# Side-chain swaps in a nanobody designed against YcfL

The target was YcfL, an outer membrane lipoprotein from Vibrionaceae.

Target sequence: MKYLSILLFAFALTACSTTTSGISIESSNQNVVIGNSSLANRLSIERATVGHNNGLMKAGVPVTSKINSDLELQYRFYWYDGQGLEISGSDSPWRQFILHGKDTMTLQAMARSLEAKQYRIYIREANY

Starting nanobody, numbered sequentially along the chain and not by an antibody convention: EVQLVESGGGLVQAGGSLRLSCVASGITFGDGQMAWYRQPPGNERDWVATIRGDRTSYADSVKGRFTVSRDNAKNTLYLQMNSLEPEDTATYYCWDQKYDIWGQGTLVTVSS

A model of the two together, with the target as the first chain:
């Protein structure tokens, strides 16, 4: 009885640990962190790419909807120097976008600093 | 070169209306995704409205008062703002998702 009660309590805590946070992908190693498995099951996210324009890093992340209905999503880029330290993104709001069912969009951004050598993108559901 | 230029901002009394325009050069809008954002004085830039094809979406604070539209023949994005409130005072920015570019902004001041 004592172990059954502990097991039920732990099981309930595990069930409540699901978050509404999003998905992140790092440009340097393609590491993916899934904080929202429901969203991750509805999207196919391709390799994070790196380009340059006038010396500034250009980010590109193709995202495909796996479902038939529209998704309202947000994304935000975070930029890091060669040491892995975050570069301030004071004018980097969450970008809100509509992803049509079964459609692909490339989420793009340009770094504002020549110090940017890596990026991470966060993608989440819009939640006003 | 790709540019977005906003216009139509100004001083208006509460309850009034304004129509903002955003003209693009160097790109053709097509069915691509564009949006309006605003930056109140001393605050961060906040999302206002999005259009992709015929689909539109709005922030709760402007829903029912603002309407985003697009005229692809004129390469122009519009924001019709009705029932303006002092809290709508901000610099309004046009954004193109495909190129991740912003206009220079147009200032809207709503006086009480």
């Amino acid at each position: 009885m004592k172990y059954l009660s502990i097991l039920l309590f732990a099981f309930a805590l595990t069930a409540c640990s699901t978050t509404t946070s999003g998905i992140s992908i790092e440009s340097s190693n393609q590491n993916v962190v899934i904080g929202n498995s429901s969203l991750a099951n509805r999207l196919s996210i391709e390799r994070a790419t790196v380009g340059h324009n006038n010396g500034l890093m250009k980010a590109g992340v193709p995202v495909t909807s796996k479902i038939n209905s529209d998704l309202e999503l947000q994304y935000r880029f975070y930029w890091y120097d060669g040491q892995g330290l975050e570069i301030s993104g004071s004018d980097s709001p969450w970008r809100q976008f509509i992803l049509h069912g079964k459609d692909t969009m490339t989420l793009q951004a340009m770094a504002r600093s020549l110090e940017a050598k890596q990026y991470r993108i966060y993608i989440r559901e819009a939640n006003y | 070169e790709v540019q977005l230029v906003e216009s139509g901002g100004g001083l208006v009394q509460a309850g009034g209306s304004l129509r903002l325009s955003c003209v693009a050069s160097g790109i053709t809008f097509g069915d691509g995704q564009m949006a309006w954002y605003r930056q109140p004085p001393g605050n961060e830039r906040d999302w206002v409205a999005t259009i992709r094809g015929d689909r539109t979406s709005y922030a709760d604070s402007v829903k029912g008062r603002f309407t985003v539209s697009r005229d692809n023949a004129k390469n122009t994005l519009y924001l019709q703002m009705n029932s303006l409130e002092p809290e709508d005072t901000a610099t309004y920015y046009c954004w193109d998702q495909k190129y991740d570019i912003w206009g220079q902004g147009t200032l809207v001041t709503v006086s009480s």

All structures and binding outcomes described here were predicted computationally, and none was measured in an experiment.

## CDR2 and the aspartate of CDR3

The first step combined Y58W in CDR2 with D100T in CDR3. The binder's Tyr58 had no stable contact with YcfL, whereas its Asp100 formed a salt bridge with the target's Arg95 and lay against Gln108 and Ala109. Together the swaps made predicted binding far weaker. The variant could not be placed reliably on the target. Loss of the charge opposite Arg95 was a plausible cause, although the effect of the tryptophan could not be separated from it.

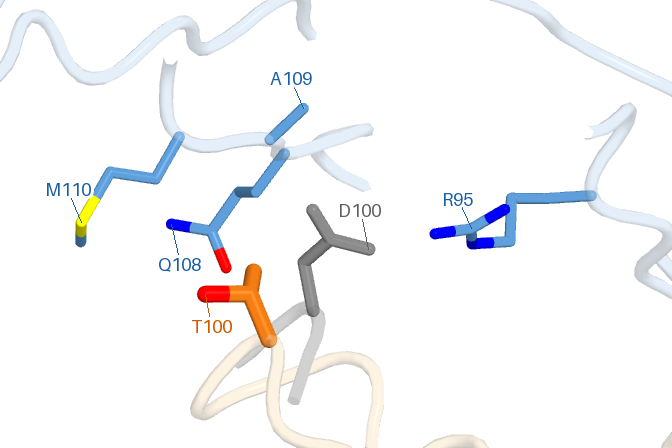
D100T beside target residues Arg95, Gln108, Ala109 and Met110, with the old side chain gray, the new one orange and the target's residues blue. Here and below, any dashes link polar atoms that lie close in one sampled model; some don't hold up in repeat predictions, and the text doesn't count them.

The next step paired T50W with A59F, both in CDR2. The binder's Thr50 rested on the target's Ile98, while Ala59 made no lasting contact. Should the binder carry both swaps, its affinity was predicted to fall sharply. No dependable complex emerged. Tryptophan may have been too large for the space beside Ile98, but the phenylalanine could also have contributed.

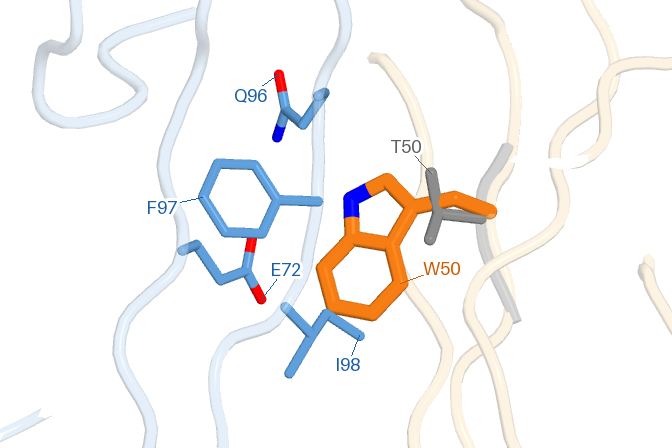
T50W, laid onto the earlier design's pose, with target residues Glu72, Gln96, Phe97 and Ile98.

A59I then replaced the same non-contacting alanine on its own. The sequence containing it was predicted to bind more tightly and became the running best. Ile59 made no persistent contact either, although the backbone of the binder's Lys98, in CDR3, gained a hydrogen bond to the target's Gln108. Any benefit was presumably indirect, since the local contacts did not explain it.

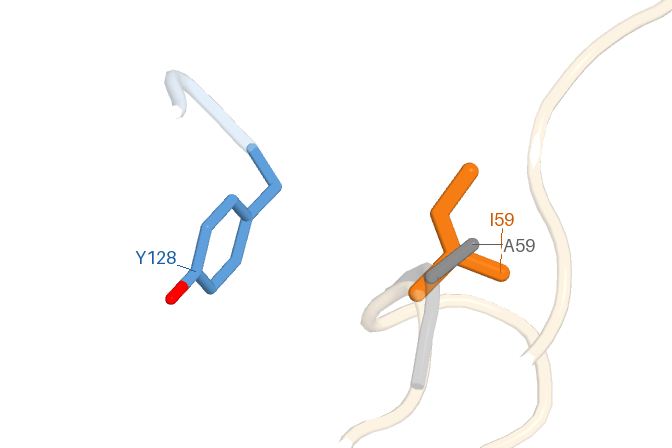
A59I with the target's Tyr128.

R55N altered a CDR2 arginine that formed salt bridges with the target's Asp70 and Glu72 and packed against Asp70 and Ile98. With this swap, the computed affinity fell, and Arg55 was retained. Asn55 only grazed the target's Asp70, Ile98 and His100, and the backbone hydrogen bond from the binder's Lys98 disappeared. A short, neutral amide probably lacked both the reach and the charge to engage the acidic pair.

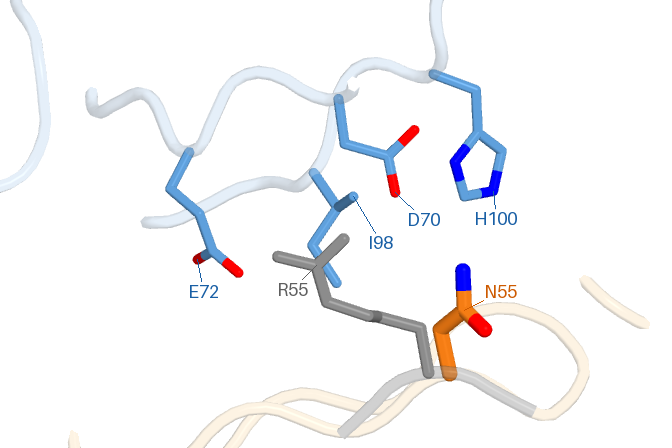
R55N with target residues Asp70, Glu72, Ile98 and His100.

D100F returned to the binder's aspartate, the salt-bridge partner of the target's Arg95, this time with no accompanying change. It made modelled binding far weaker, leaving no credible binding arrangement. This step isolated position 100 as sensitive. Phenylalanine removed the negative charge and added a bulky ring, and either could have disrupted the site.

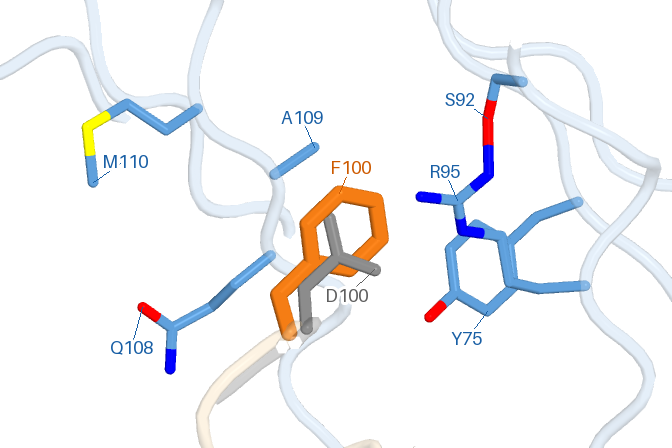
D100F, laid onto the earlier design's pose, with target residues including Tyr75, Arg95, Gln108 and Ala109.

## CDR2 around the target's Ile98

R52K exchanged one basic residue for another. The binder's Arg52 hydrogen-bonded to the backbone of the target's Ile98, packed against Ile98, His100 and Met105, and formed a salt bridge with Asp103. Should the binder carry lysine there, its affinity was expected to hold roughly steady, so the running best was unchanged. Lys52 preserved the hydrogen bond, the salt bridge and the contact with His100. The lost packing on Ile98 and Met105 apparently mattered little.

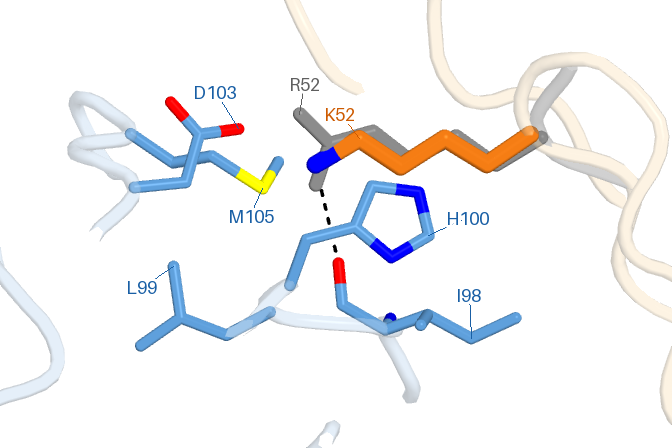
R52K with target residues Ile98, His100, Asp103 and Met105.

R52S replaced the same arginine, with its reach from the target's Ile98 to Asp103, by a small hydroxyl-bearing residue. The sequence containing it bound far more tightly in the prediction and became the running best. Ser52 gave up the salt bridge and hydrogen-bonded to the target's His100, while the binder's Gln33 packed against the target's Met105. Since lysine had behaved like arginine, a long cationic chain may have cost more in crowding or lost flexibility than its contacts repaid.

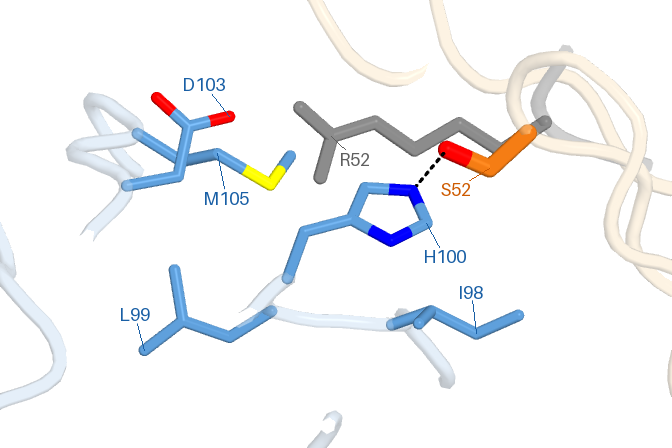
R52S with target residues Ile98, His100, Asp103 and Met105.

The following step joined T50V and S57I. The binder's Thr50 lay on the target's Ile98, and its Ser57 hydrogen-bonded to the target's Glu72. With the pair, predicted affinity rose, and both swaps entered the running best. Val50 packed against the target's Gln96 and Ile98, Ile57 covered those residues and Glu72, and the binder's framework Trp47 gained a hydrogen bond to Gln96. Branched nonpolar side chains seemed to suit this strand surface, although neither swap could be credited alone.

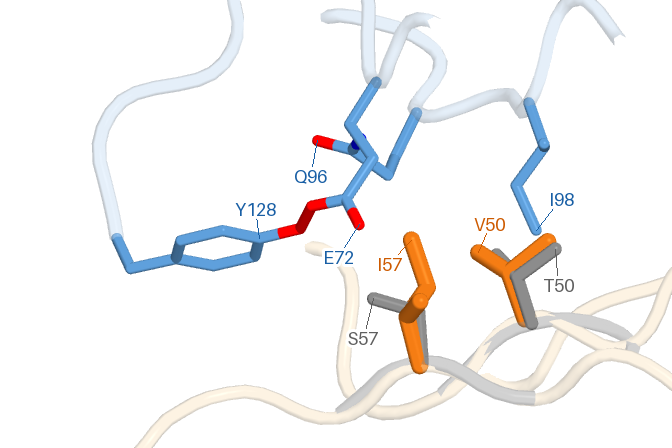
T50V and S57I with target residues Glu72, Gln96, Ile98 and Tyr128.

Y58M changed the neighbouring binder tyrosine, which had no regular partner on YcfL. The swap made predicted binding essentially no different and was not adopted. Met58 likewise stayed clear of the target, suggesting that this position lay outside the interface.

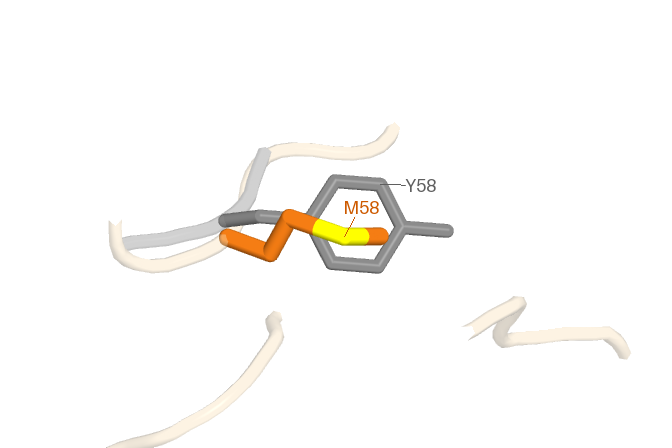
Y58M, with no target residue close enough to be drawn.

## CDR3 and CDR1

W95N and K98R were introduced together in CDR3. The binder's Trp95 packed against the target's Tyr75 and Arg95, and its Lys98 hydrogen-bonded through the backbone to the target's Gln108. Should the binder carry both, its affinity was computed to fall, and neither was kept. Arg98 maintained the backbone bond, but Asn95 had no consistent contact. Nearby contacts also shifted, with the binder's Trp47 losing its hydrogen bond to the target's Gln96. Removal of the broad indole surface was the likelier cause, though it was not tested separately.

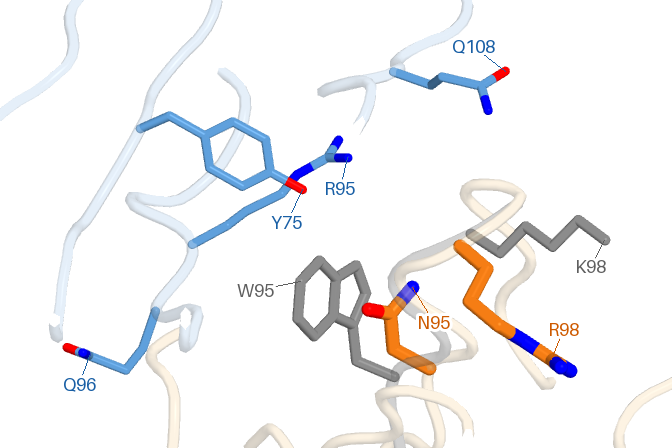
W95N and K98R with target residues Tyr75, Arg95, Gln96 and Gln108.

Q33K altered a CDR1 glutamine that lay against the target's Phe97, Ile98 and Met105 and hydrogen-bonded to the backbone of Ile98. The sequence containing it was predicted to bind far more loosely. Its placement on YcfL became uncertain, perhaps because a long, positively charged side chain was hard to accommodate among these nonpolar residues.

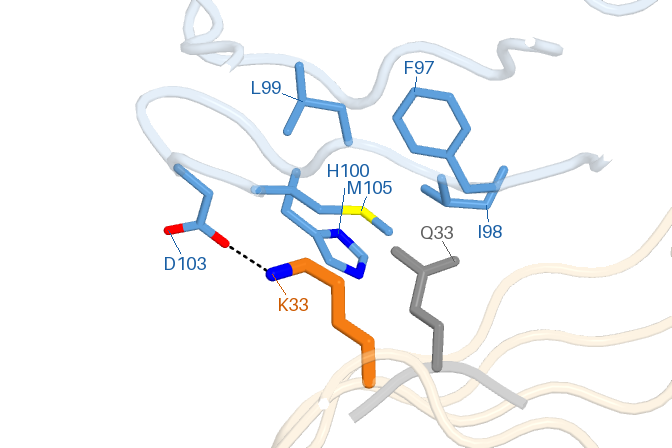
Q33K with target residues including Phe97, Ile98, His100 and Met105.

## The target's Asp70 and Glu72

R55V put a small branched residue in place of the binder's arginine, which in the running best paired with the target's Asp70 and Glu72 and leaned on Ile98. With valine, the modelled affinity fell steeply, and no trustworthy complex was obtained. Valine could offer the carboxylates neither a countercharge nor a hydrogen bond, which may explain why it fared worse than asparagine had in an earlier background.

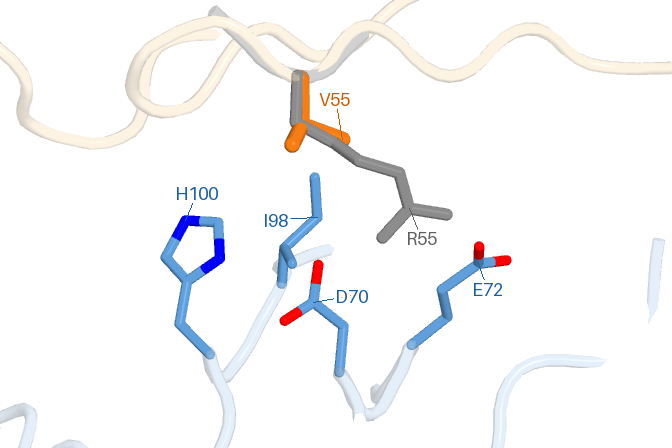
R55V, laid onto the earlier design's pose, with target residues Asp70, Glu72, Ile98 and His100.

R55L placed a longer aliphatic side chain at the same binder position, opposite the acidic pair and Ile98 of the target. It made predicted binding far weaker, again without a well-defined complex. Extra nonpolar reach apparently could not substitute for the salt bridges.

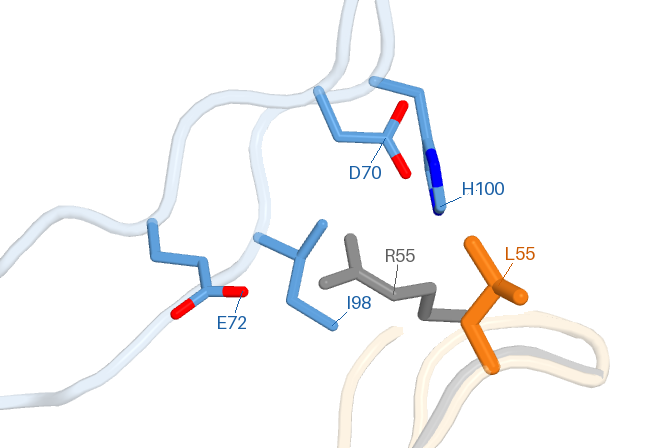
R55L, laid onto the earlier design's pose, with target residues Asp70, Glu72, Ile98 and His100.

I57R changed the binder's isoleucine that covered the target's Glu72, Gln96 and Ile98. Should the binder carry this swap, its affinity was expected to fall, so Ile57 stayed. Arg57 formed salt bridges with the target's Asp70 and Glu72 and still touched Ile98, but no longer packed on Gln96. The binder's Arg55 lost its bridge to Glu72 and hydrogen-bonded to the target's His100. The arginines seemed to compete for the same carboxylates, so the added charge probably brought too little to offset the lost packing.

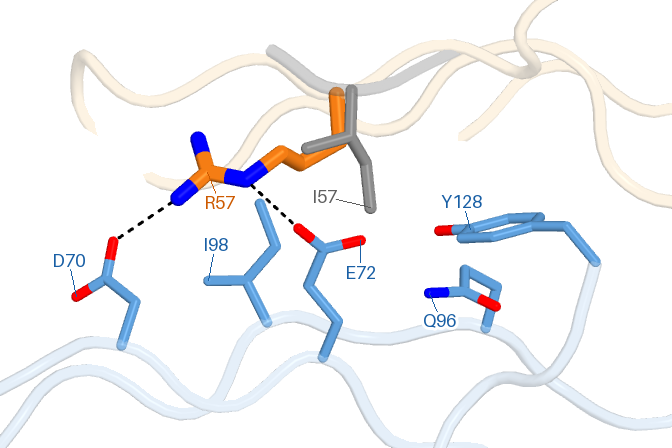
I57R with target residues Asp70, Glu72, Gln96, Ile98 and Tyr128.

R55W substituted a large aromatic for the binder's arginine, still the partner of the target's Asp70, Glu72 and Ile98. The sequence containing it was computed to bind far more loosely and had no reliable position on YcfL. Uncharged replacements of very different sizes had now all fared worse than arginine, pointing to charge as the likely requirement.

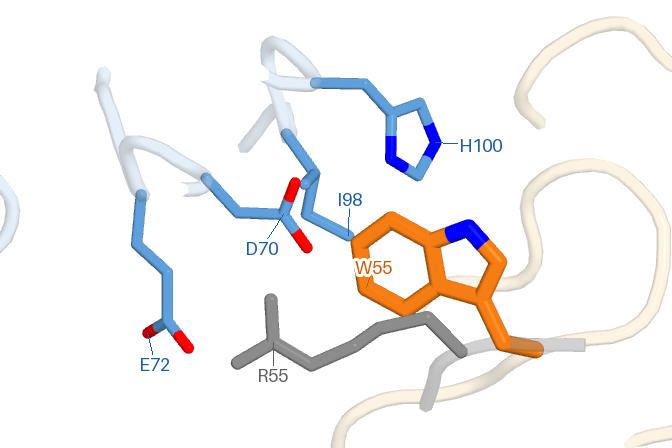
R55W, laid onto the earlier design's pose, with target residues Asp70, Glu72, Ile98 and His100.

## Contacts with the target's Arg95 to Met105

S52K in CDR2 was combined with D100Y in CDR3. The binder's Ser52 touched the target's Ile98 and hydrogen-bonded to His100, while its Asp100 paired with the target's Arg95 and lay against Ala109. With these swaps, predicted affinity dropped sharply, and the complex could not be modelled with confidence. Both may have contributed: lysine restored a long cation where serine had been favored, and tyrosine resembled the poorly tolerated phenylalanine at position 100.

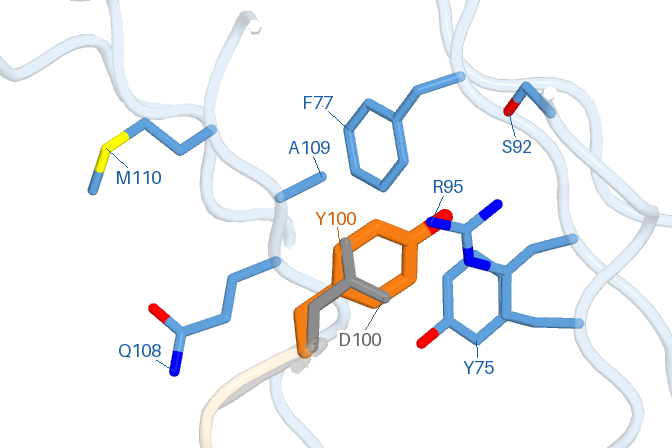
D100Y, laid onto the earlier design's pose, with target residues including Tyr75, Phe77, Arg95 and Gln108.

Q33G removed the CDR1 side chain that packed against the target's Phe97, Ile98 and Met105 and bonded to the Ile98 backbone. It made predicted binding about the same, and the running best stood. Gly33 had no enduring contact, but the binder's Gln97 gained packing on the target's Phe97 while losing its hydrogen bond to the Thr106 backbone. The binder's Tyr37 and Arg55 also picked up contacts, and these adjustments may have compensated. The earlier setback with lysine therefore probably reflected what lysine introduced more than the absence of glutamine.

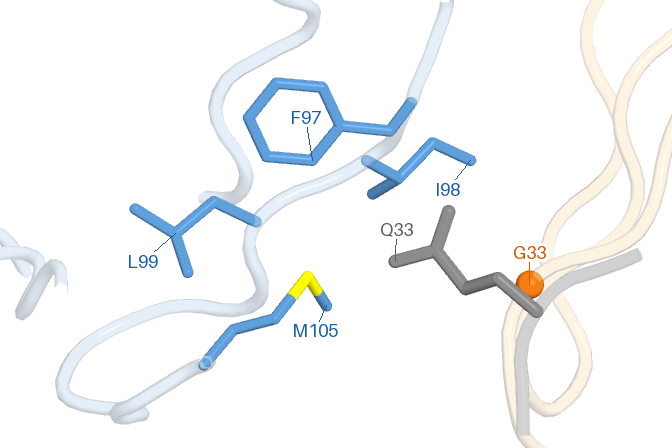
Q33G with target residues Phe97, Ile98, Leu99 and Met105.

## The interface as a whole

The best design overall carried T50V, R52S, S57I and A59I, all in CDR2. It was predicted to bind far more strongly than the starting nanobody, through a confidently modelled interface.

Final sequence: EVQLVESGGGLVQAGGSLRLSCVASGITFGDGQMAWYRQPPGNERDWVAVISGDRTIYIDSVKGRFTVSRDNAKNTLYLQMNSLEPEDTATYYCWDQKYDIWGQGTLVTVSS

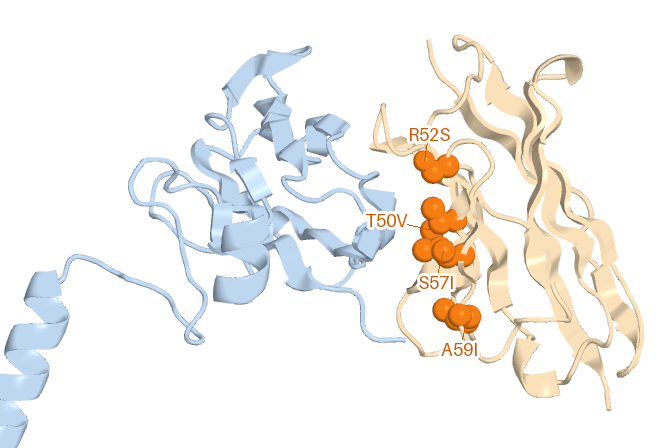
The whole final complex, with the target pale blue, the binder pale orange and the side chains that differ from the start as orange spheres.

The predictions favored a binder that covered the target strand containing Gln96 and Ile98 and matched the charges on either side. Binder Arg55 met the target's Asp70 and Glu72, and binder Asp100 met the target's Arg95. Every variant lacking either charge fared worse. Between them, the preferred binder residues were branched nonpolar Val50 and Ile57, adopted as a pair, and a small, polar Ser52 beside the target's His100.

The binder's Trp95 appeared worth keeping against the target's Tyr75 and Arg95. Its framework residues Tyr37, Arg45, Trp47 and Trp102 contacted the target between Pro93 and Gln96 but were never varied. Binder position 33 accepted glutamine or glycine, position 58 accepted tyrosine or methionine, and isoleucine was favored over alanine at 59 despite making no direct contact.

The predictions argued against uncharged residues at binder positions 55 and 100, lysine at 33, long basic side chains at 52 and an additional arginine at 57. Tryptophan at 50 was also suspect, although it was tested only alongside another swap.